The target is a nucleotidyltransferase domain-containing protein.

Target sequence: MARDQVPKSVKREVRKLIKALESEKIRVERVILFGSYAKGEQRRYSDIDVAIVSPDFTGIRFEDNRRLLKVKLLLNSRIETHPYTPEDFADSPFVRDEILEYGIEIV

Starting nanobody, numbered sequentially along the chain: QVQLQESGGGLVQPGGSLRLSCAASGRTFSNSYMSWFRQAPGKEREFVATAGSGGGGPFYADSVQGRFTVSRDNAKNTVYLQMNSLKPEDTAVYYCAIVEERGGHLSRPYWGQGTQVTVSS

Predicted starting complex, target first:
């Protein structure tokens, strides 16, 4: 369930991230905000945790993070990005117990 | 508190060389990427090169491939950019950045203040 309590600044940062990923030929299937921002427990300097699901990720962490690194640095993004293939997303206990349990789907 | 200190910028003639350094302090980064970006007046910030701590990379922008070499000294927490065959279009402020990888995700970036490189006759 998406909540309208997600700050506008966070939504703006996520939209910039999605646009940059797609310009790098990474199709964004799902984006889920999780962690303190999703639970409404954020503090002024809390991390903004975002899961990104794309069929264009390889599932090889180094390769997927290398592509994300460029985007994060070009945008100077404060979002902490967690890449998933659709298959890894479906099969992860962390996804089930944290991201899907408490997360807010943005896309 | 993480701090990044760039050095080695300056004025150089076309065809010349410079070596940039960027030292990170404040804590040790066991899994990290150290990168160089640049921004010319009136242009967007542009990726130059990246070195990873675990043997990933190096990776270069097409515009500098074959002319620039990124390297890293993990013991000194320092990244270097050797710039050869410099061209006027390489003129920019060069920034270093570090991003940690923690538990499979990337942290927010930490940026240096930048160092000016000017390539002109």

Every structure and binding outcome here comes from computational prediction rather than measurement.

What does S35N+G104Q+P109A, spanning CDR1 and CDR3, do to the starting nanobody? The modelled interface improves, and the variant becomes the parent sequence. N35 rests against target L73, which serine only grazed. Q104 meets target R61 and makes a backbone hydrogen bond to N65, while A109 gives up most of proline's contact with target L73 and N76. Binder L106 loses its backbone bond with target T81. Since the swaps arrive together, this round credits none individually.

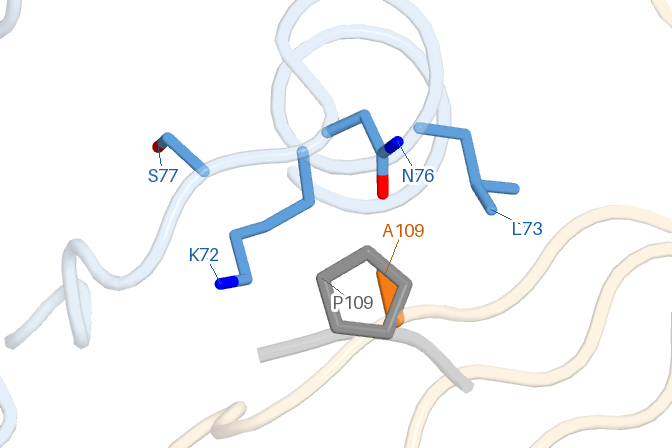
P109A, with the old side chain in gray, the new one in orange, and target K72, L73, N76 and S77 in blue. Here and below, any dashes link polar atoms that lie close in one sampled model; the text counts only contacts that most of the models share.

How does Y110R fare in CDR3? It ranks far lower and is dropped. Tyrosine only brushes target L73, yet with arginine the binder cannot be placed reliably. So light a contact does not explain the result; the ring may instead support the binder's own loop.

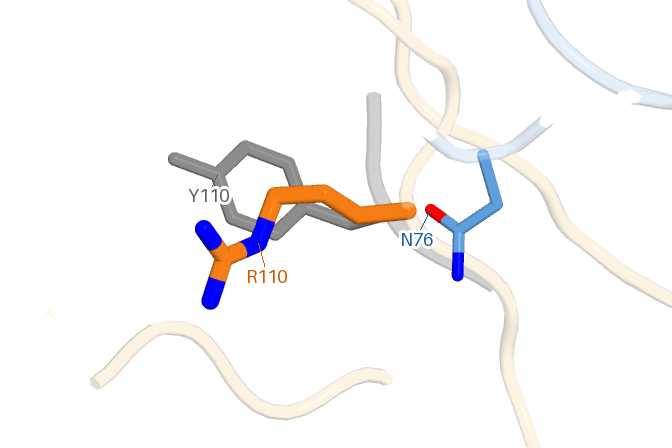
Y110R near target N76, with the variant laid onto the parent's pose.

What follows from Y33L in CDR1? The modelled interface deteriorates, so tyrosine stays. Leucine keeps the contact with target L69 and adds F62, but binder E101 loses its hydrogen bond to target N65. The added nonpolar contact may not make up for the disturbance around this polar helix residue.

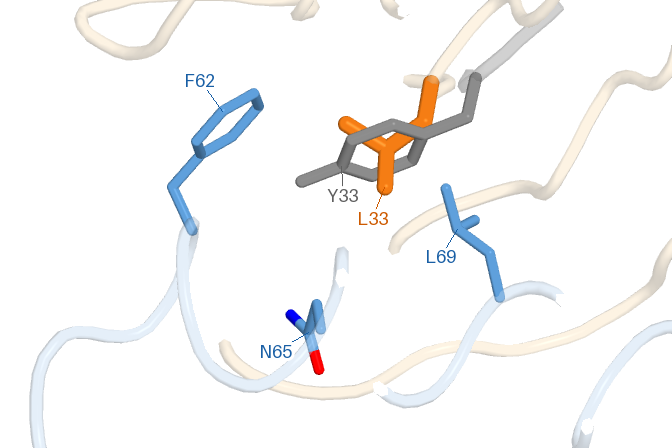
Y33L beside target F62, N65 and L69.

Where does F59L, in CDR2, leave the design? It ranks lower, and the parent sequence stands. Either side chain lies against target R66. Elsewhere, binder F37 gains contact with target L74, while binder A97 and W111 lose a contact and a hydrogen bond, respectively, with target L73. Losing the ring perhaps shifts how the nanobody sits.

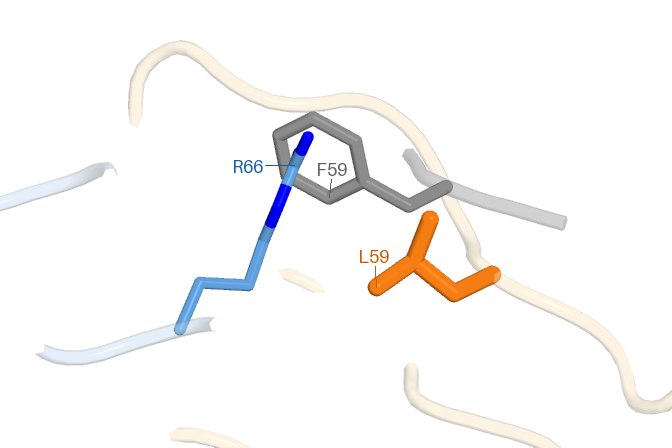
F59L next to target R66.

What happens with L106Y in CDR3? The variant ranks much lower and is set aside. Leucine nestles among target N65, L68, L69 and K72 on a helix, whereas tyrosine yields no dependable binding arrangement. A longer, rigid side chain with a polar tip probably fits this spot poorly.

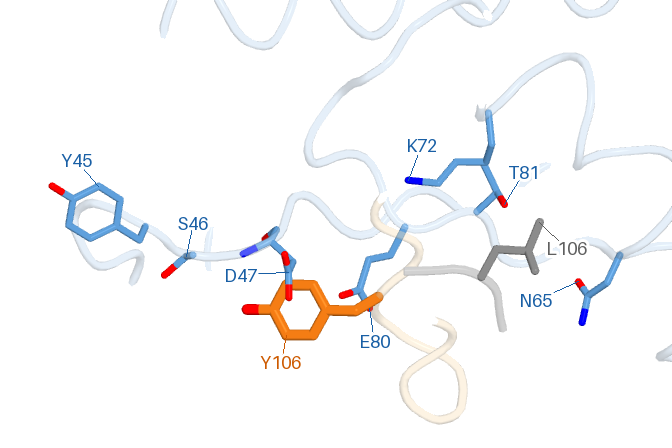
L106Y laid onto the parent's pose, among target residues including N65, K72, E80 and T81.

How does Y33V+A97G+S107M, across CDR1 and CDR3, compare with the parent sequence? It ranks far lower, and none of the swaps is kept. In the parent, Y33 touches target L69, A97 touches target L73, and the S107 backbone bonds to target K72. The variant's placement is too uncertain to tell which change matters.

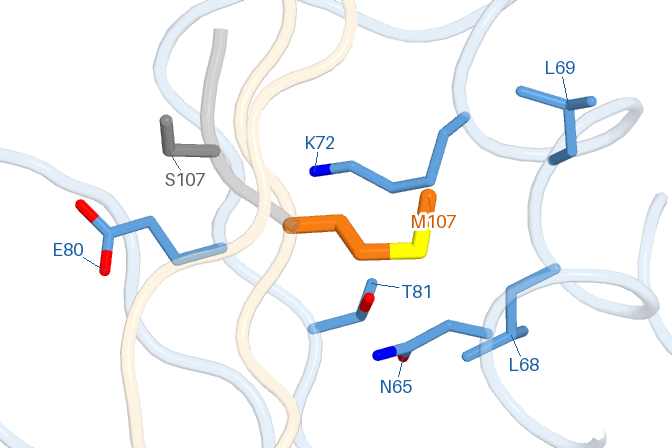
S107M with target N65, L68, L69, K72, E80 and T81.

What comes of Q104G, which restores the original CDR3 glycine? The design ranks higher and takes over as the parent sequence. Glutamine's contact with target R61 goes, the backbone hydrogen bond to target N65 remains, and binder L106 regains its backbone pairing with target T81. Glycine's flexibility may help the loop settle against the target's strand. This also suggests that the first round's gain came from S35N, P109A or both.

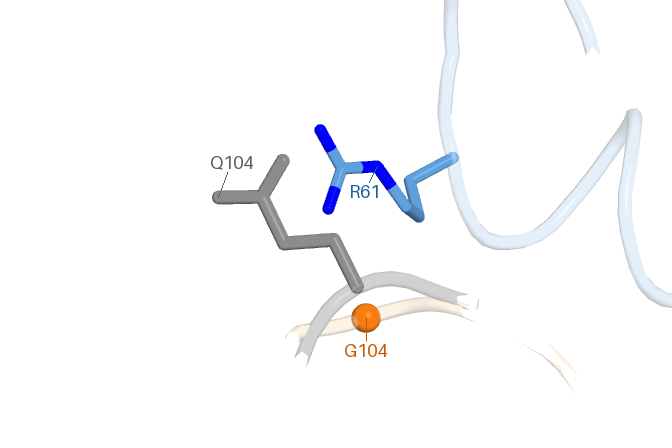
Q104G beside target R61.

What is the effect of A109L in CDR3? The modelled interface deteriorates sharply, so alanine remains. Leucine presses against target K72, L73 and N76, where alanine only skimmed K72 and L73. Meanwhile binder F37, A97 and H105 lose their packing against target K70, L73 and E80, respectively. The extra bulk seems to gain local contact by unseating other parts of the binder.

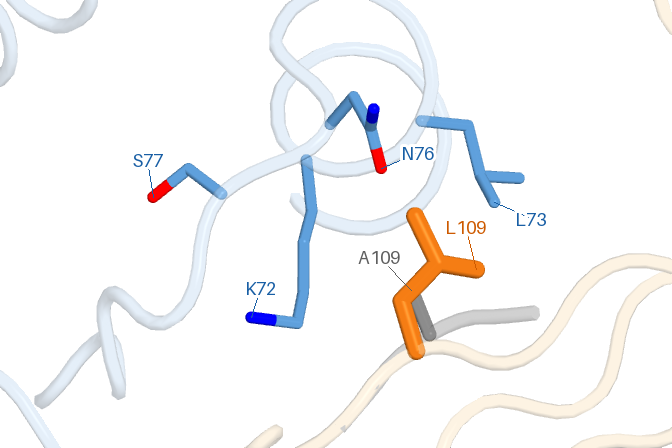
A109L with target K72, L73, N76 and S77.

How does the design respond to E101T in CDR3? The modelled interface improves, and this swap joins the parent sequence. Glutamate hardly reaches target N65, and threonine has no consistent target contact. The gains lie elsewhere: binder Y33 hydrogen-bonds to target N65, binder N35 meets target L69, and binder R102 settles against target D47. A shorter, uncharged side chain may leave these neighbours freer to find their partners.

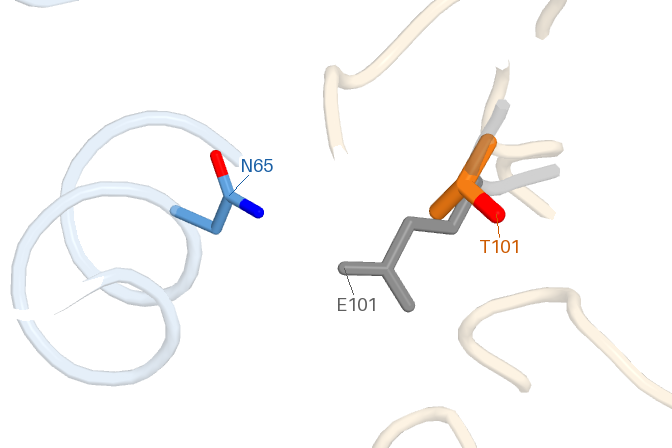
E101T near target N65.

What does G104Q do in this version of CDR3? It ranks much lower, and glycine is retained. Glutamine preserves the backbone bond to target N65 and both touches and hydrogen-bonds to target R61. However, binder N35 parts from target L69, and binder S107 from target E80. As in the earlier comparison at this position, reaching R61 appears to come at the expense of the wider fit.

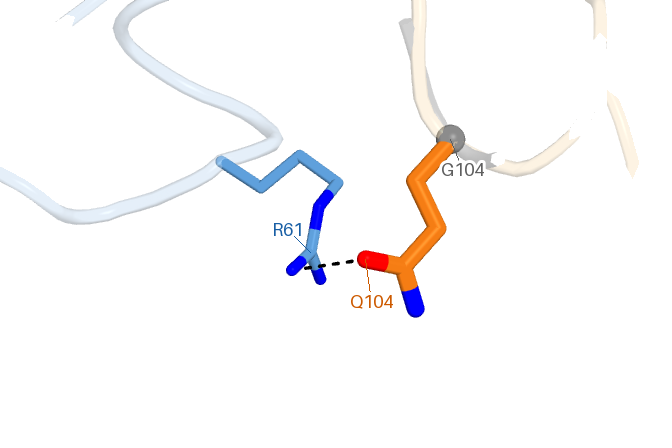
G104Q next to target R61.

What about Y33R+F59W+G103Y, with a swap in each CDR? The combination ranks far lower and is discarded. The parent's Y33 and F59 together cover target F62, N65, R66 and L69, while its G103 grazes target R61. No trustworthy pose emerges for the variant. Added bulk or a positive charge near the target's arginines could be responsible, but the effects cannot be separated.

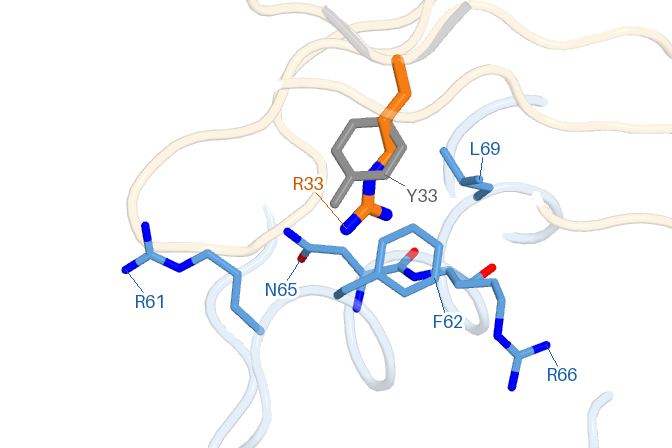
Y33R laid onto the parent's pose, with target R61, F62, N65, R66 and L69.

How does N35S+R102T+A109P, in CDR1 and CDR3, turn out? It ranks much lower, leaving the parent sequence unchanged. In the parent, N35 contacts target L69, A109 sits lightly by target K72, L73 and S77, and R102 forms salt bridges with target D47, D49 and E80. Threonine cannot supply that charge, a plausible cost, but the variant has no reliable pose and the reversions may also contribute.

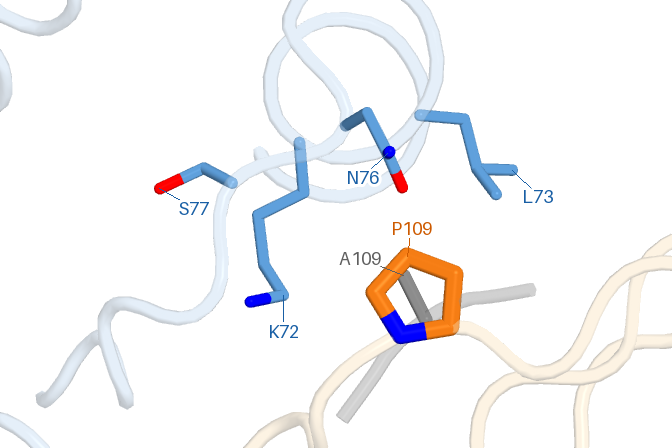
A109P beside target K72, L73, N76 and S77.

What does R108F bring to CDR3? The modelled interface deteriorates, and arginine stays. Phenylalanine lies against target S77 and R78, but cannot replace arginine's salt bridge to target D47 or its hydrogen bond to the backbone of target Y45. Binder R102 also loses its bridge to target D49. These target loops seem better served by a charged hydrogen-bond donor than by a nonpolar ring.

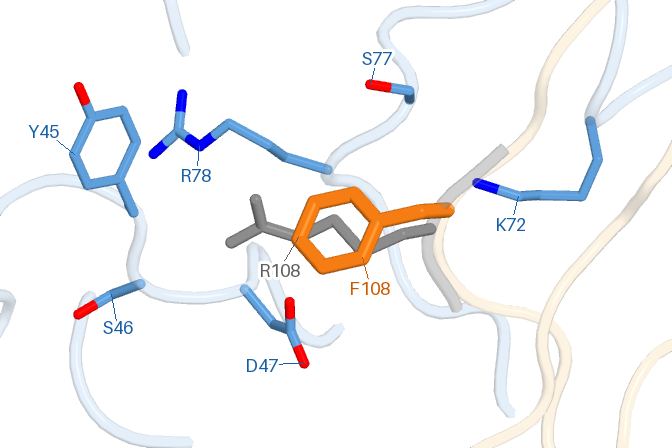
R108F among target Y45, S46, D47, K72, S77 and R78.

Where does R102E, a charge reversal in CDR3, rank? It ranks lower and is not carried forward. The salt bridges to target D47, D49 and E80 disappear, and glutamate puts a negative charge close to D47. Binder G103 and G104 gain backbone hydrogen bonds to target R61, apparently too little to offset the lost attraction and likely repulsion.

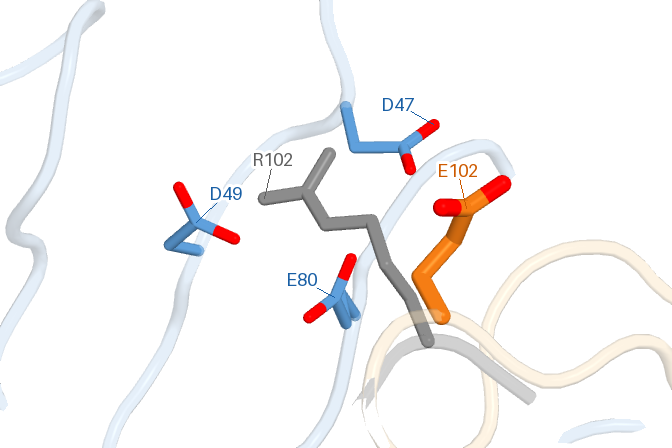
R102E with target D47, D49 and E80.

What results from G52A+G57D+L106T, in CDR2 and CDR3? The design ranks far lower, so the parent sequence holds. Both glycines only skim target F62, whereas binder L106 tucks against the target's helix and pairs its backbone with target T81. The variant cannot be positioned with confidence. Small, polar threonine may fill leucine's place poorly, though the glycine swaps could also distort CDR2.

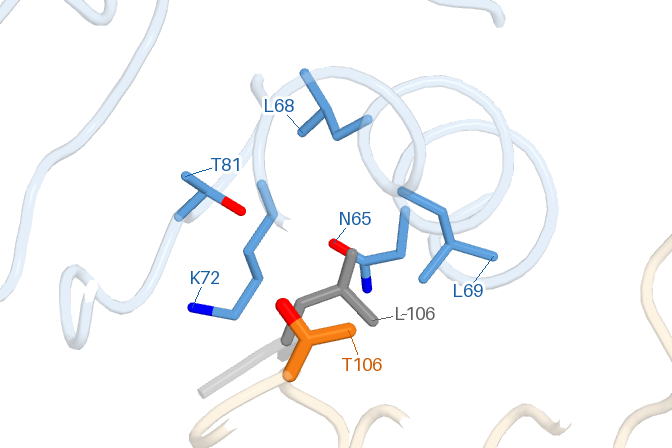
L106T among target N65, L68, L69, K72 and T81.

How does L106I+S107V+A109L, all within CDR3, perform? It ranks much lower and is dropped. The parent's L106 and S107 span the target's helix and strand, reaching K72, E80 and T81, but the variant's binding geometry is unresolved. A109L was already costly alone, so this round cannot show whether isoleucine or valine would be tolerated.

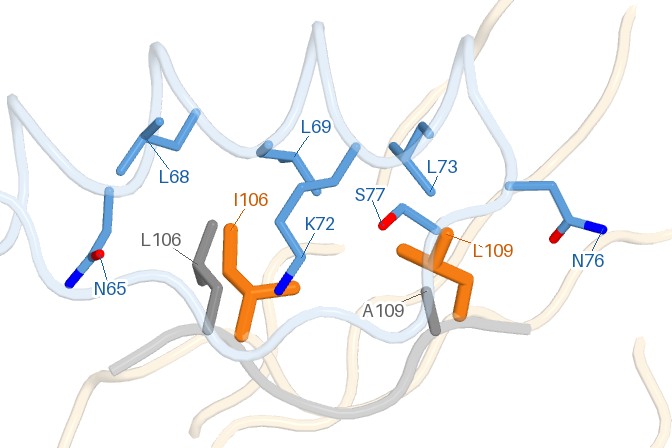
L106I and A109L with target residues including L68, L69, K72, L73 and N76.

What happens when G57P+L106N+S107G alters CDR2 and CDR3? The variant ranks far lower, and the swaps are left behind. No convincing complex is predicted. Asparagine puts a polar amide where leucine met target L68 and L69, glycine removes the serine side chain near target E80, and proline stiffens the loop near target F62. Any of these might contribute.

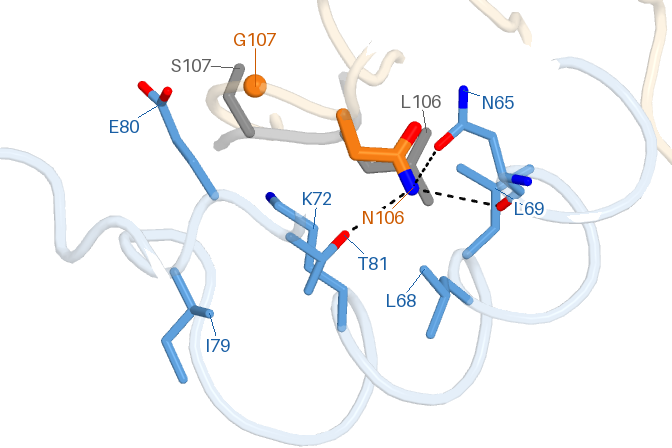
L106N and S107G with target N65, L68, L69, K72, I79, E80 and T81.

What does G56I do in CDR2? The modelled interface deteriorates markedly, and glycine is kept. Isoleucine makes fuller contact with target F62, which glycine scarcely touched. Yet binder N35, F37 and R102 lose their packing against target L69, K70 and D47, respectively. A branched side chain here may reshape the loop or tilt the binder away from those partners.

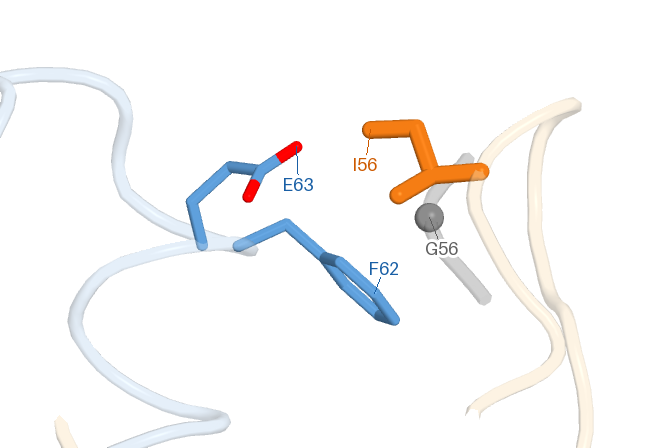
G56I near target F62 and E63, with the old binder laid onto the new pose.

The best design overall carries S35N+E101T+P109A. It ranks far higher than the starting nanobody, and its interface is predicted with confidence.

Final sequence: QVQLQESGGGLVQPGGSLRLSCAASGRTFSNSYMNWFRQAPGKEREFVATAGSGGGGPFYADSVQGRFTVSRDNAKNTVYLQMNSLKPEDTAVYYCAIVETRGGHLSRAYWGQGTQVTVSS

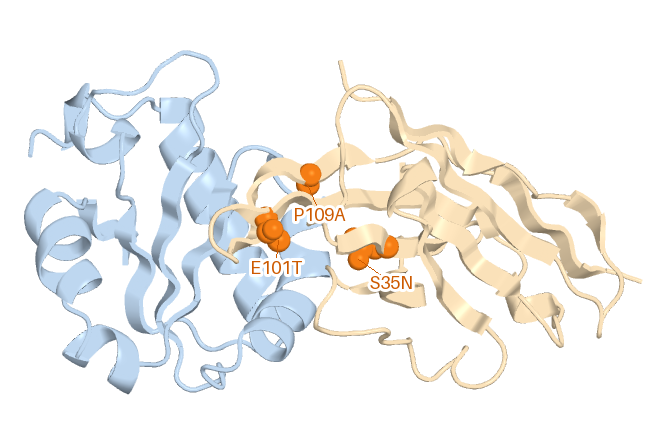
The whole final complex, with the target in pale blue, the binder in pale orange, and side chains that differ from the start as orange spheres.

The predictions favor a binder that covers the target's helical surface from F62 to L73 with mostly aromatic and nonpolar side chains. Binder Y33 and F59 each do better than leucine, while N35, F37, T50, A97, V99 and W111 surround target L69 and L73. Binder L106 lies against the helix and pairs its backbone with target T81, flanked by binder H105 and S107 on the target's strand. Every variant replacing that leucine ranks far lower, although only tyrosine is tested alone.

Toward the target's acidic D47, D49 and E80, the predictions favor arginine at binder positions 102 and 108. They also prefer glycine at 56 and 104, threonine over glutamate at 101, alanine over leucine at 109, and tyrosine over arginine at 110. The changes to avoid are removing positive charge beside the acidic patch and adding bulk at 56, 104 or 109, where new local contacts come with losses elsewhere in the modelled interface.